# Tuning a nanobody interface against a cytotoxin

Target cytotoxin (possibly one domain of the protein): MKIYYSQLFKEKVNKLPPDVKKILKKKLELLLQNPYHPSLRTKKIQGTKDIFETSITMGIRLTWQYKEDGIILRNIGEHDKTLKNP

Starting nanobody (VHH): QVQLQESGGGLVQSGGSLRLSCAASRNDLSFFWMGWYRQAPGNQRELVASILNDGGTDYVDSVKGRFTISRDIAENTVYLQMNSLNPEDTAVYYCKGEFFDGGRLEEYWGKGTQVTVSS

Predicted structure:
């Protein structure tokens, strides 16, 4: 399974605190194994074309979509801001 | 395509030190995450130390205080300083890197370097 990223994701992830990046790395490994793992709290975002949200920390969300051969990481950051631009 | 080249392995006496290097073949790609794994005969490959592109590090408990991972951004190279080595550290050490490459987060592995610690 391949991991694509948007330019927005790359810019945002590079600004995350190191401890949040460490958690992100672990959560991405879980996401690739099982997107429905309970700790991920994955949900489909209503009103979008199959964009999903996954919890990284209590306040940090990752948005992503399925691609033919993997996933694309779309946006990451604080809950409210991320869901305004998923 | 990125190639990772490990170096610095060898034979060392217990209590000694080695410094491993992992150089990426391209300087124009940024890494997200790089790490050192090791595999001893009969065991599964285990993560030993890792470093994020901002310098944040992590270690497995058995090497904390003895091993230090570091980076040289200009050379696109990651190092593992291994101090106070003991025979249980004997393994093939592999470098792994995850790089932002053309819209994909790509995973690359080195071929490994042998570290042997004699008693």
């Amino acid at each position: 399974m391949k991991i694509y990223y948007s330019q927005l994701f790359k810019e945002k992830v590079n600004k995350l605190p190191p401890d949040v990046k460490k958690i992100l790395k672990k959560k991405l490994e879980l996401l690739l194994q099982n997107p429905y793992h309970p700790s991920l709290r994955t949900k489909k975002i209503q009103g979008t074309k199959d964009i999903f949200e996954t919890s990284i920390t209590m306040g940090i969300r990752l948005t992503w979509q399925y691609k033919e051969d993997g996933i694309i990481l779309r946006n990451i950051g604080e809950h409210d801001k991320t869901l305004k631009n998923p | 395509q990125v190639q990772l080249q490990e170096s610095g392995g060898g034979l060392v006496q217990s209590g000694g030190s080695l410094r491993l290097s992992c150089a990426a073949s391209r300087n124009d790609l940024s890494f997200f995450w790089m790490g050192w794994y090791r595999q001893a005969p009969g065991n599964q490959r285990e993560l030993v130390a890792s470093i994020l592109n901002d310098g944040g590090t992590d270690y497995v408990d058995s090497v904390k205080g003895r091993f230090t991972i570091s980076r040289d951004i200009a050379e696109n190279t990651v190092y593992l300083q291994m101090n106070s080595l003991n025979p249980e550290d004997t393994a093939v050490y592999y470098c792994k890197g995850e790089f932002f490459d053309g819209g994909r987060l790509e995973e690359y592995w080195g071929k490994g370097t042998q570290v042997t610690v004699s008693s």

The site combines a target strand, I3 to Y5, with a helical surface that includes F9, K10, V13, P18, K21, K22 and K25. The nanobody's CDR3 runs along the strand, while CDR1 and CDR2 face the lysine-rich helical part. Numbering is sequential along each chain and follows no antibody scheme.

All structures and binding effects here are computed, not measured. Each variant is built on the best design so far, the baseline, and compared with it.

## 1. N53W

Engineered into the starting design, N53W is predicted to loosen binding greatly. In CDR2, N53 hydrogen-bonds to target N14 and K21. With tryptophan there is no reliable model of the complex, perhaps because the indole is too bulky for this polar spot.

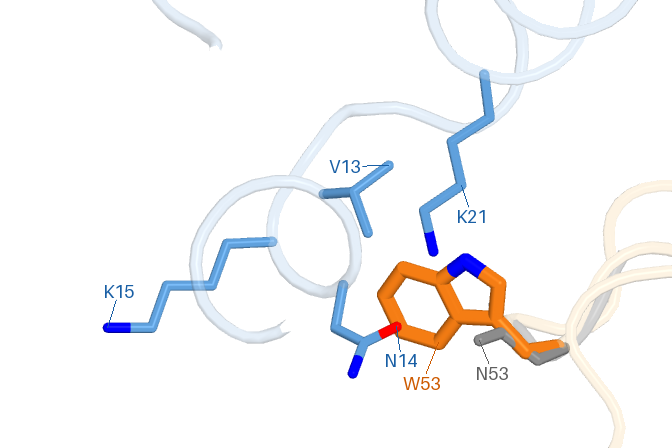
N53W overlaid on the baseline pose, with the old side chain gray, the new one orange and target residues, including N14 and K21, blue. In every panel, a dashed line is a polar contact in that particular model; only those that persist from model to model count as bonds in the text.

## 2. G103W

As far as predicted binding goes, G103W is highly detrimental. The backbone of G103, in CDR3, hydrogen-bonds to target Y5, and the variant finds no convincing placement. Such a close approach may leave little room for a side chain.

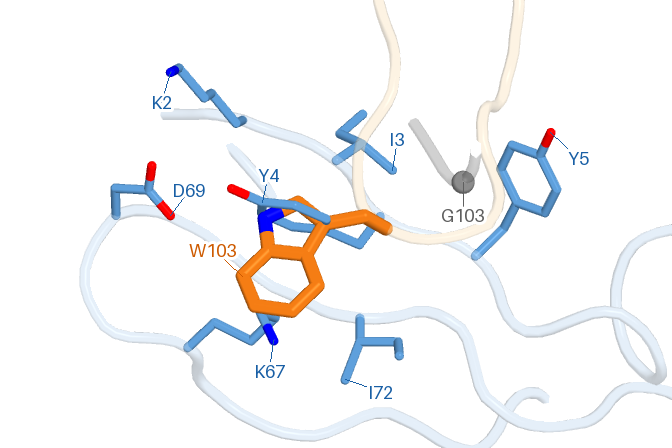
G103W overlaid on the baseline pose near target I3, Y4 and Y5.

## 3. D101Y

If the binder takes on D101Y, its engagement is expected to be badly impaired. D101 in CDR3 only grazes target Y5, yet tyrosine leaves the binding mode uncertain. That slight contact does not explain the loss.

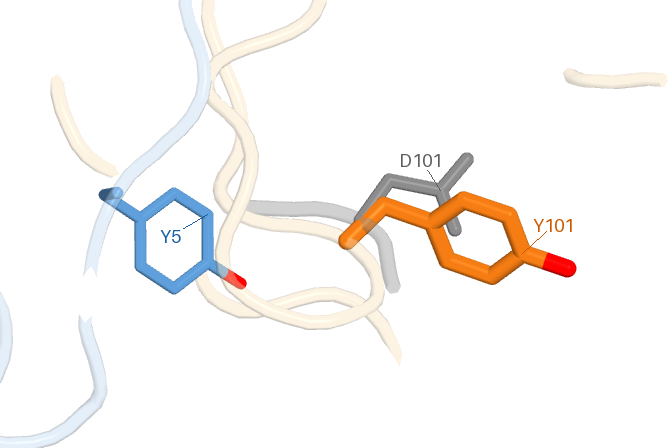
D101Y overlaid on the baseline pose beside target Y5.

## 4. S30P

Here the substitution is S30P, and modelled binding is sharply diminished. S30 in CDR1 merely brushes target K10, but the variant cannot be placed reliably. Proline restricts the backbone and may distort the loop.

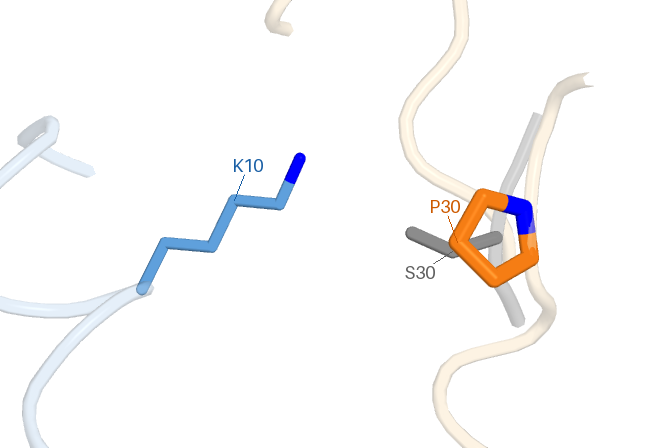
S30P overlaid on the baseline pose beside target K10.

## 5. L105H

There is reason to expect that L105H makes binding much weaker. L105 in CDR3 pairs with target I3 through a backbone hydrogen bond and also rests against it. Histidine gives no dependable complex, suggesting that a polar ring is a poor partner for isoleucine.

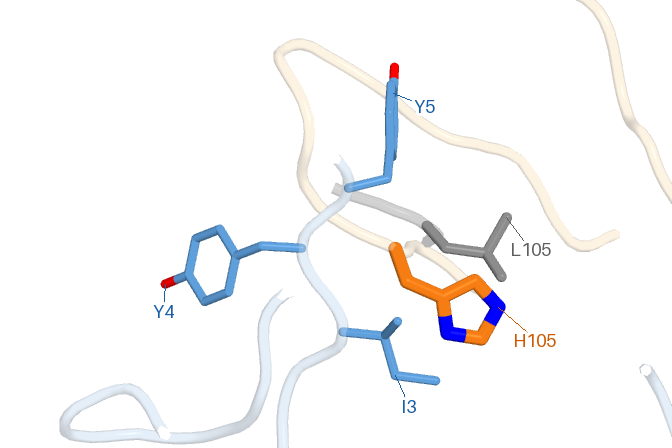
L105H overlaid on the baseline pose along target I3, Y4 and Y5.

## 6. K96H

The binder with K96H is predicted to be a far weaker hit than the baseline. K96 in CDR3 lies near target K25, so removing its positive charge looks attractive on paper. Yet no clear binding mode remains, possibly because the lysine supports the base of the loop.

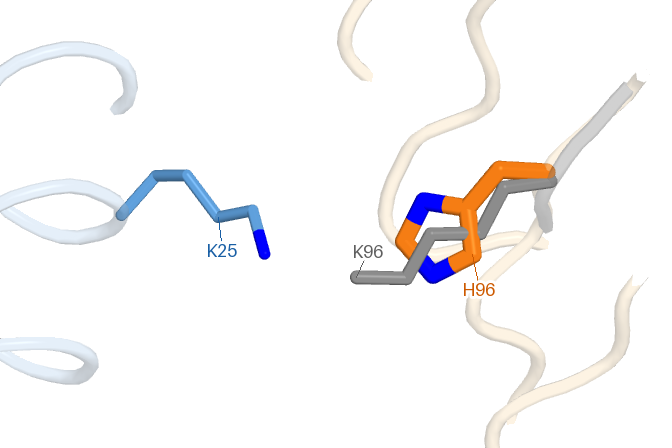
K96H overlaid on the baseline pose near target K25.

## 7. R104K/L105Y

Built into the baseline, R104K/L105Y loosens computed binding severely. In CDR3, R104 lies against target K2 and Y4, and L105 against I3, whereas the variant has no trustworthy pose. Lysine keeps a positive charge and tyrosine adds bulk, but their effects cannot be separated.

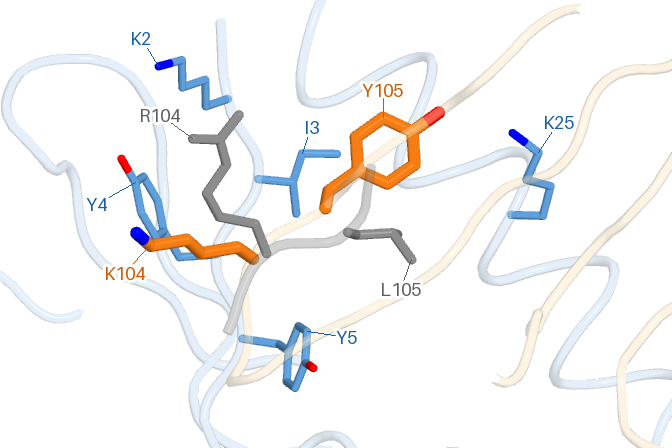
R104K/L105Y overlaid on the baseline pose near target K2, I3 and Y4.

## 8. R104V

For predicted binding, R104V is beneficial. Valine keeps the contact with target Y4 and removes the positive charge beside target K2. Relief of that repulsion is a plausible cause, and valine's preference for extended backbones may suit the strand pairing. R104V is carried forward.

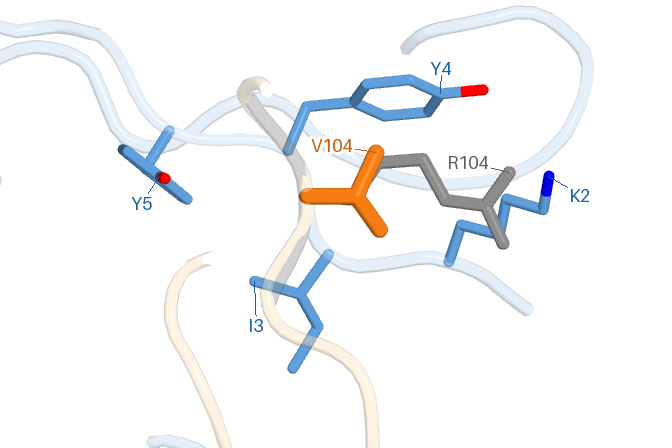
R104V with target K2, I3, Y4 and Y5.

## 9. G103E

If the new baseline takes on G103E, its modelled engagement is heavily impaired. Glycine's backbone bonds to target Y5 give way to an uncertain pose. Since glutamate and tryptophan both fare poorly, the likely problem is having a side chain here at all.

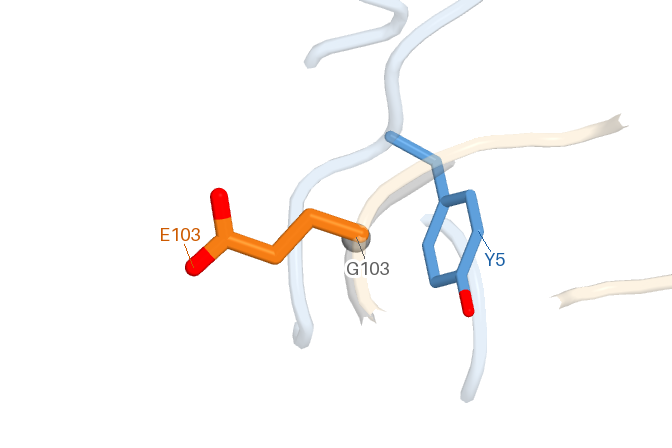
G103E beside target Y5.

## 10. G103M/L105D

With G103M/L105D, predicted binding is greatly diminished. Both substitutions affect residues that pair with the target strand, at Y5 and I3 respectively, and no credible complex emerges. This fits the single substitutions at these positions, though neither change is isolated here.

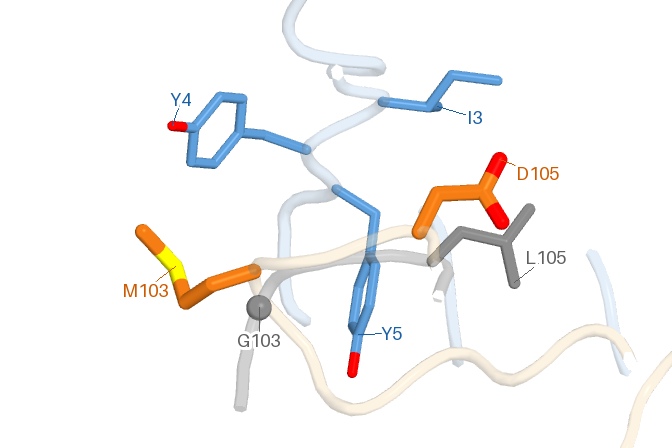
G103M/L105D overlaid on the baseline pose along target I3, Y4 and Y5.

## 11. N53Y

N53Y can be expected to make binding much weaker. The small amide facing target N14 and K21 again becomes an aromatic ring, and again the pose is unresolved. Crowding could account for both results.

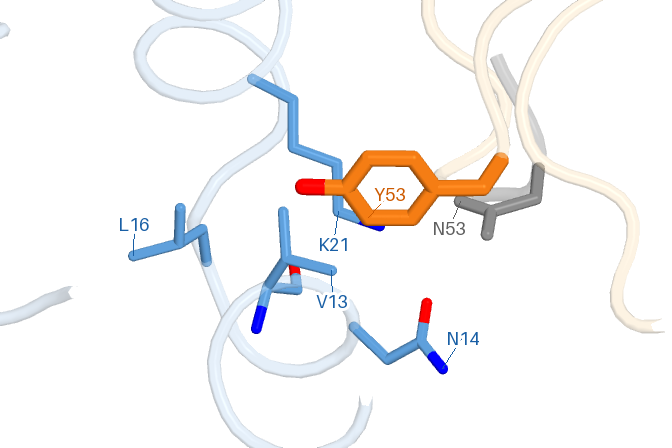
N53Y overlaid on the baseline pose near target V13, N14 and K21.

## 12. F100E

With F100E, the binder is a far weaker computed hit than the baseline. F100 in CDR3 nestles against target Y5 and K10, while the glutamate variant has no well-defined placement. A possible charge pair with K10 apparently cannot replace the ring's packing.

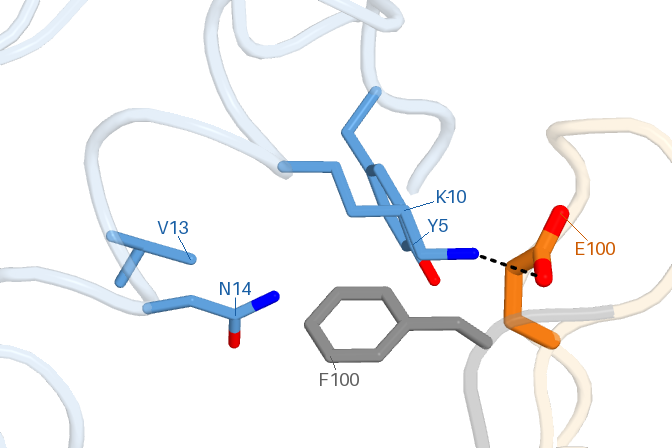
F100E among target Y5, K10, V13 and N14.

## 13. F100L

Introduced into the baseline, F100L is predicted to loosen binding drastically. Leucine is hydrophobic too, but yields no reliable complex. The surface around target Y5 and K10 seems to need a larger or flatter side chain.

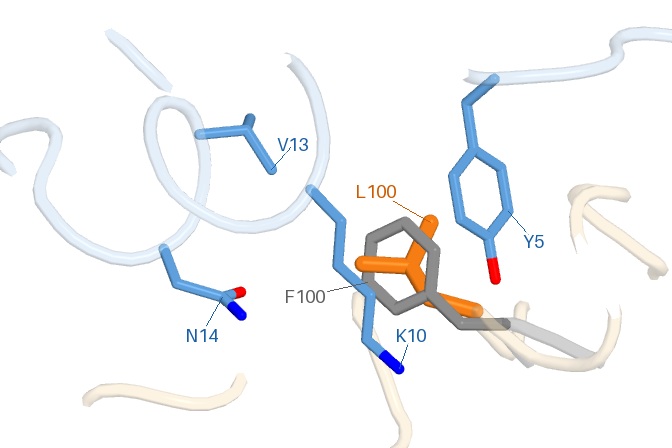
F100L among target Y5, K10, V13 and N14.

## 14. E98D/E107L

As far as modelled binding goes, E98D/E107L is beneficial. In CDR3, the shorter D98 keeps the salt bridge to target K25, and position 107 has no lasting target contact before or after. Elsewhere, binder F32 gains packing against target K21, and binder L52 against target P18.

The loops may settle closer to the helical surface, but neither substitution can be credited alone. Both join R104V in the baseline.

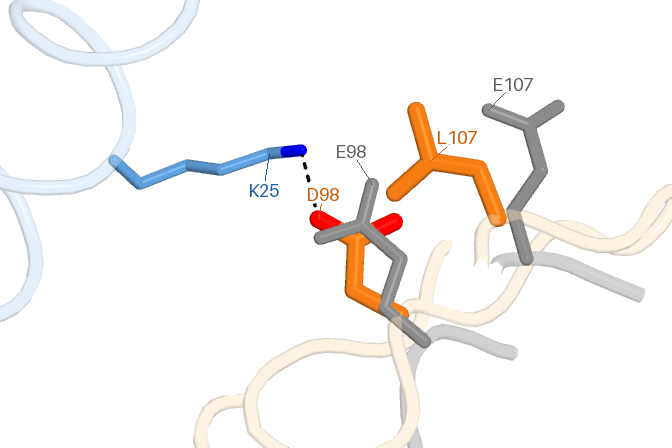
E98D/E107L with target K25.

## 15. T57V

If the binder takes on T57V, its engagement is predicted to be roughly preserved. This CDR2 position hydrogen-bonds to target K22 through its backbone, and the similarly shaped valine does likewise. The hydroxyl appears dispensable, but with no clear gain the baseline keeps T57.

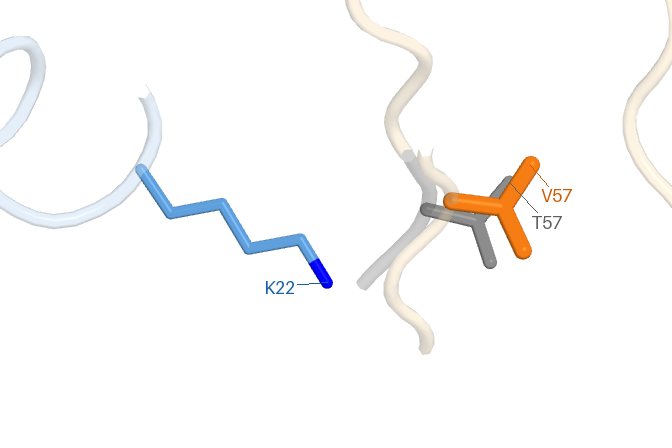
T57V beside target K22.

## 16. F100W

Here F100W is examined, and computed binding is enhanced. Tryptophan retains the contacts with target Y5 and K10 and also reaches F9 and V13, so the larger ring probably fills this hydrophobic patch better.

Binder N53 loses its hydrogen bonds to target N14 and K21, which suggests they are not essential and that the aromatic substitutions there suffer from bulk. F100W enters the baseline.

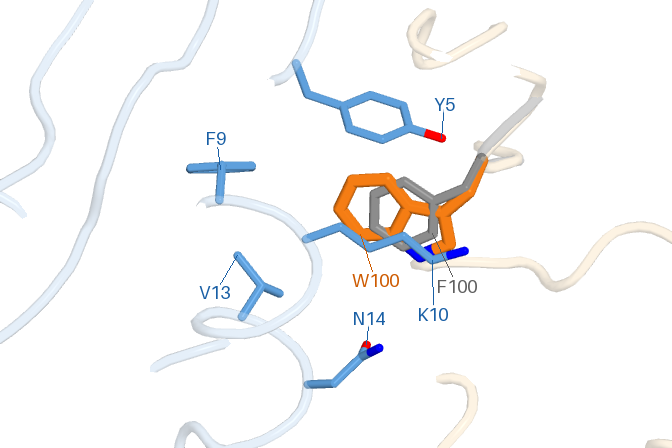
F100W among target Y5, F9, K10 and V13.

## 17. L52V/G56S

L52V/G56S is expected to make binding neither clearly stronger nor weaker. In CDR2, L52 touches target P18, K21 and K22, whereas valine reaches only K21. S56 hydrogen-bonds to K22, which glycine hardly contacts. Binder N53 also regains its bond to K21, and binder L107 meets target I3. Gains and losses seem to cancel, and the pair is not kept.

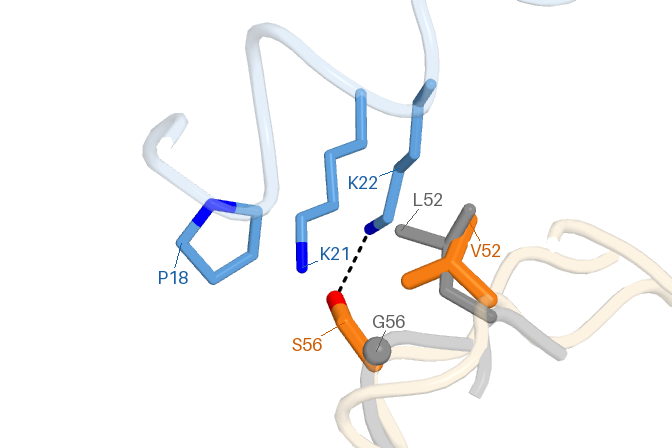
L52V/G56S with target P18, K21 and K22.

## 18. T57G

The binder with T57G is predicted to be a much weaker hit than the baseline. The backbone hydrogen bond to target K22 survives, so the contacts do not explain the drop. Because valine is tolerated, a beta-branched side chain may steady this stretch of CDR2 where glycine lets it flex. T57 stays.

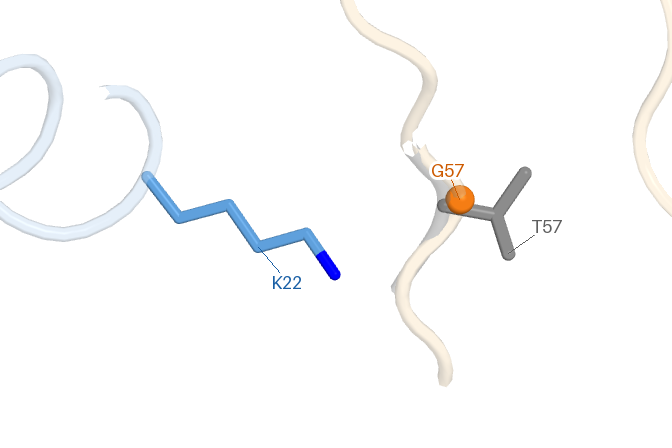
T57G beside target K22.

## What this target wants from a binder

The best design is E98D/F100W/R104V/E107L. It has a confidently modelled interface and is predicted to bind far better than the starting nanobody.

Final sequence: QVQLQESGGGLVQSGGSLRLSCAASRNDLSFFWMGWYRQAPGNQRELVASILNDGGTDYVDSVKGRFTISRDIAENTVYLQMNSLNPEDTAVYYCKGDFWDGGVLELYWGKGTQVTVSS

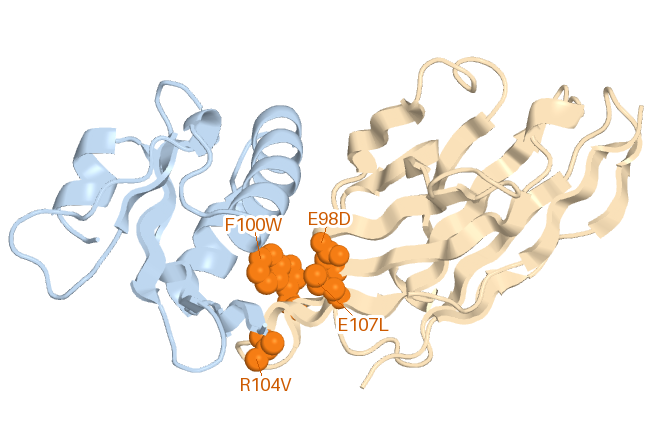
The whole final complex, with the target pale blue, the binder pale orange and side chains that differ from the start as orange spheres.

Along the target strand, the predictions favor backbone pairing by CDR3, with glycine at 103 opposite Y5, a small uncharged valine at 104 against Y4, and leucine at 105 against I3. At binder position 100 they favor a large aromatic, with tryptophan spanning target Y5, F9, K10 and V13.

Around the target's helical lysines, the favored design combines acids with nonpolar packing. Binder D54 and D98 form salt bridges to K21 and K25 respectively, while binder F32, W33 and L52 cover that same surface. Position 57 bonds to target K22 through its backbone and accepts threonine or valine.

The predictions argue against aromatics at binder position 53, glycine at 57, leucine or glutamate at 100, side chains at 103, positive charge at 104 and polar replacements at 105. They also disfavor S30P, K96H and D101Y, so a residue with a faint or seemingly unfavorable contact is not necessarily free to change.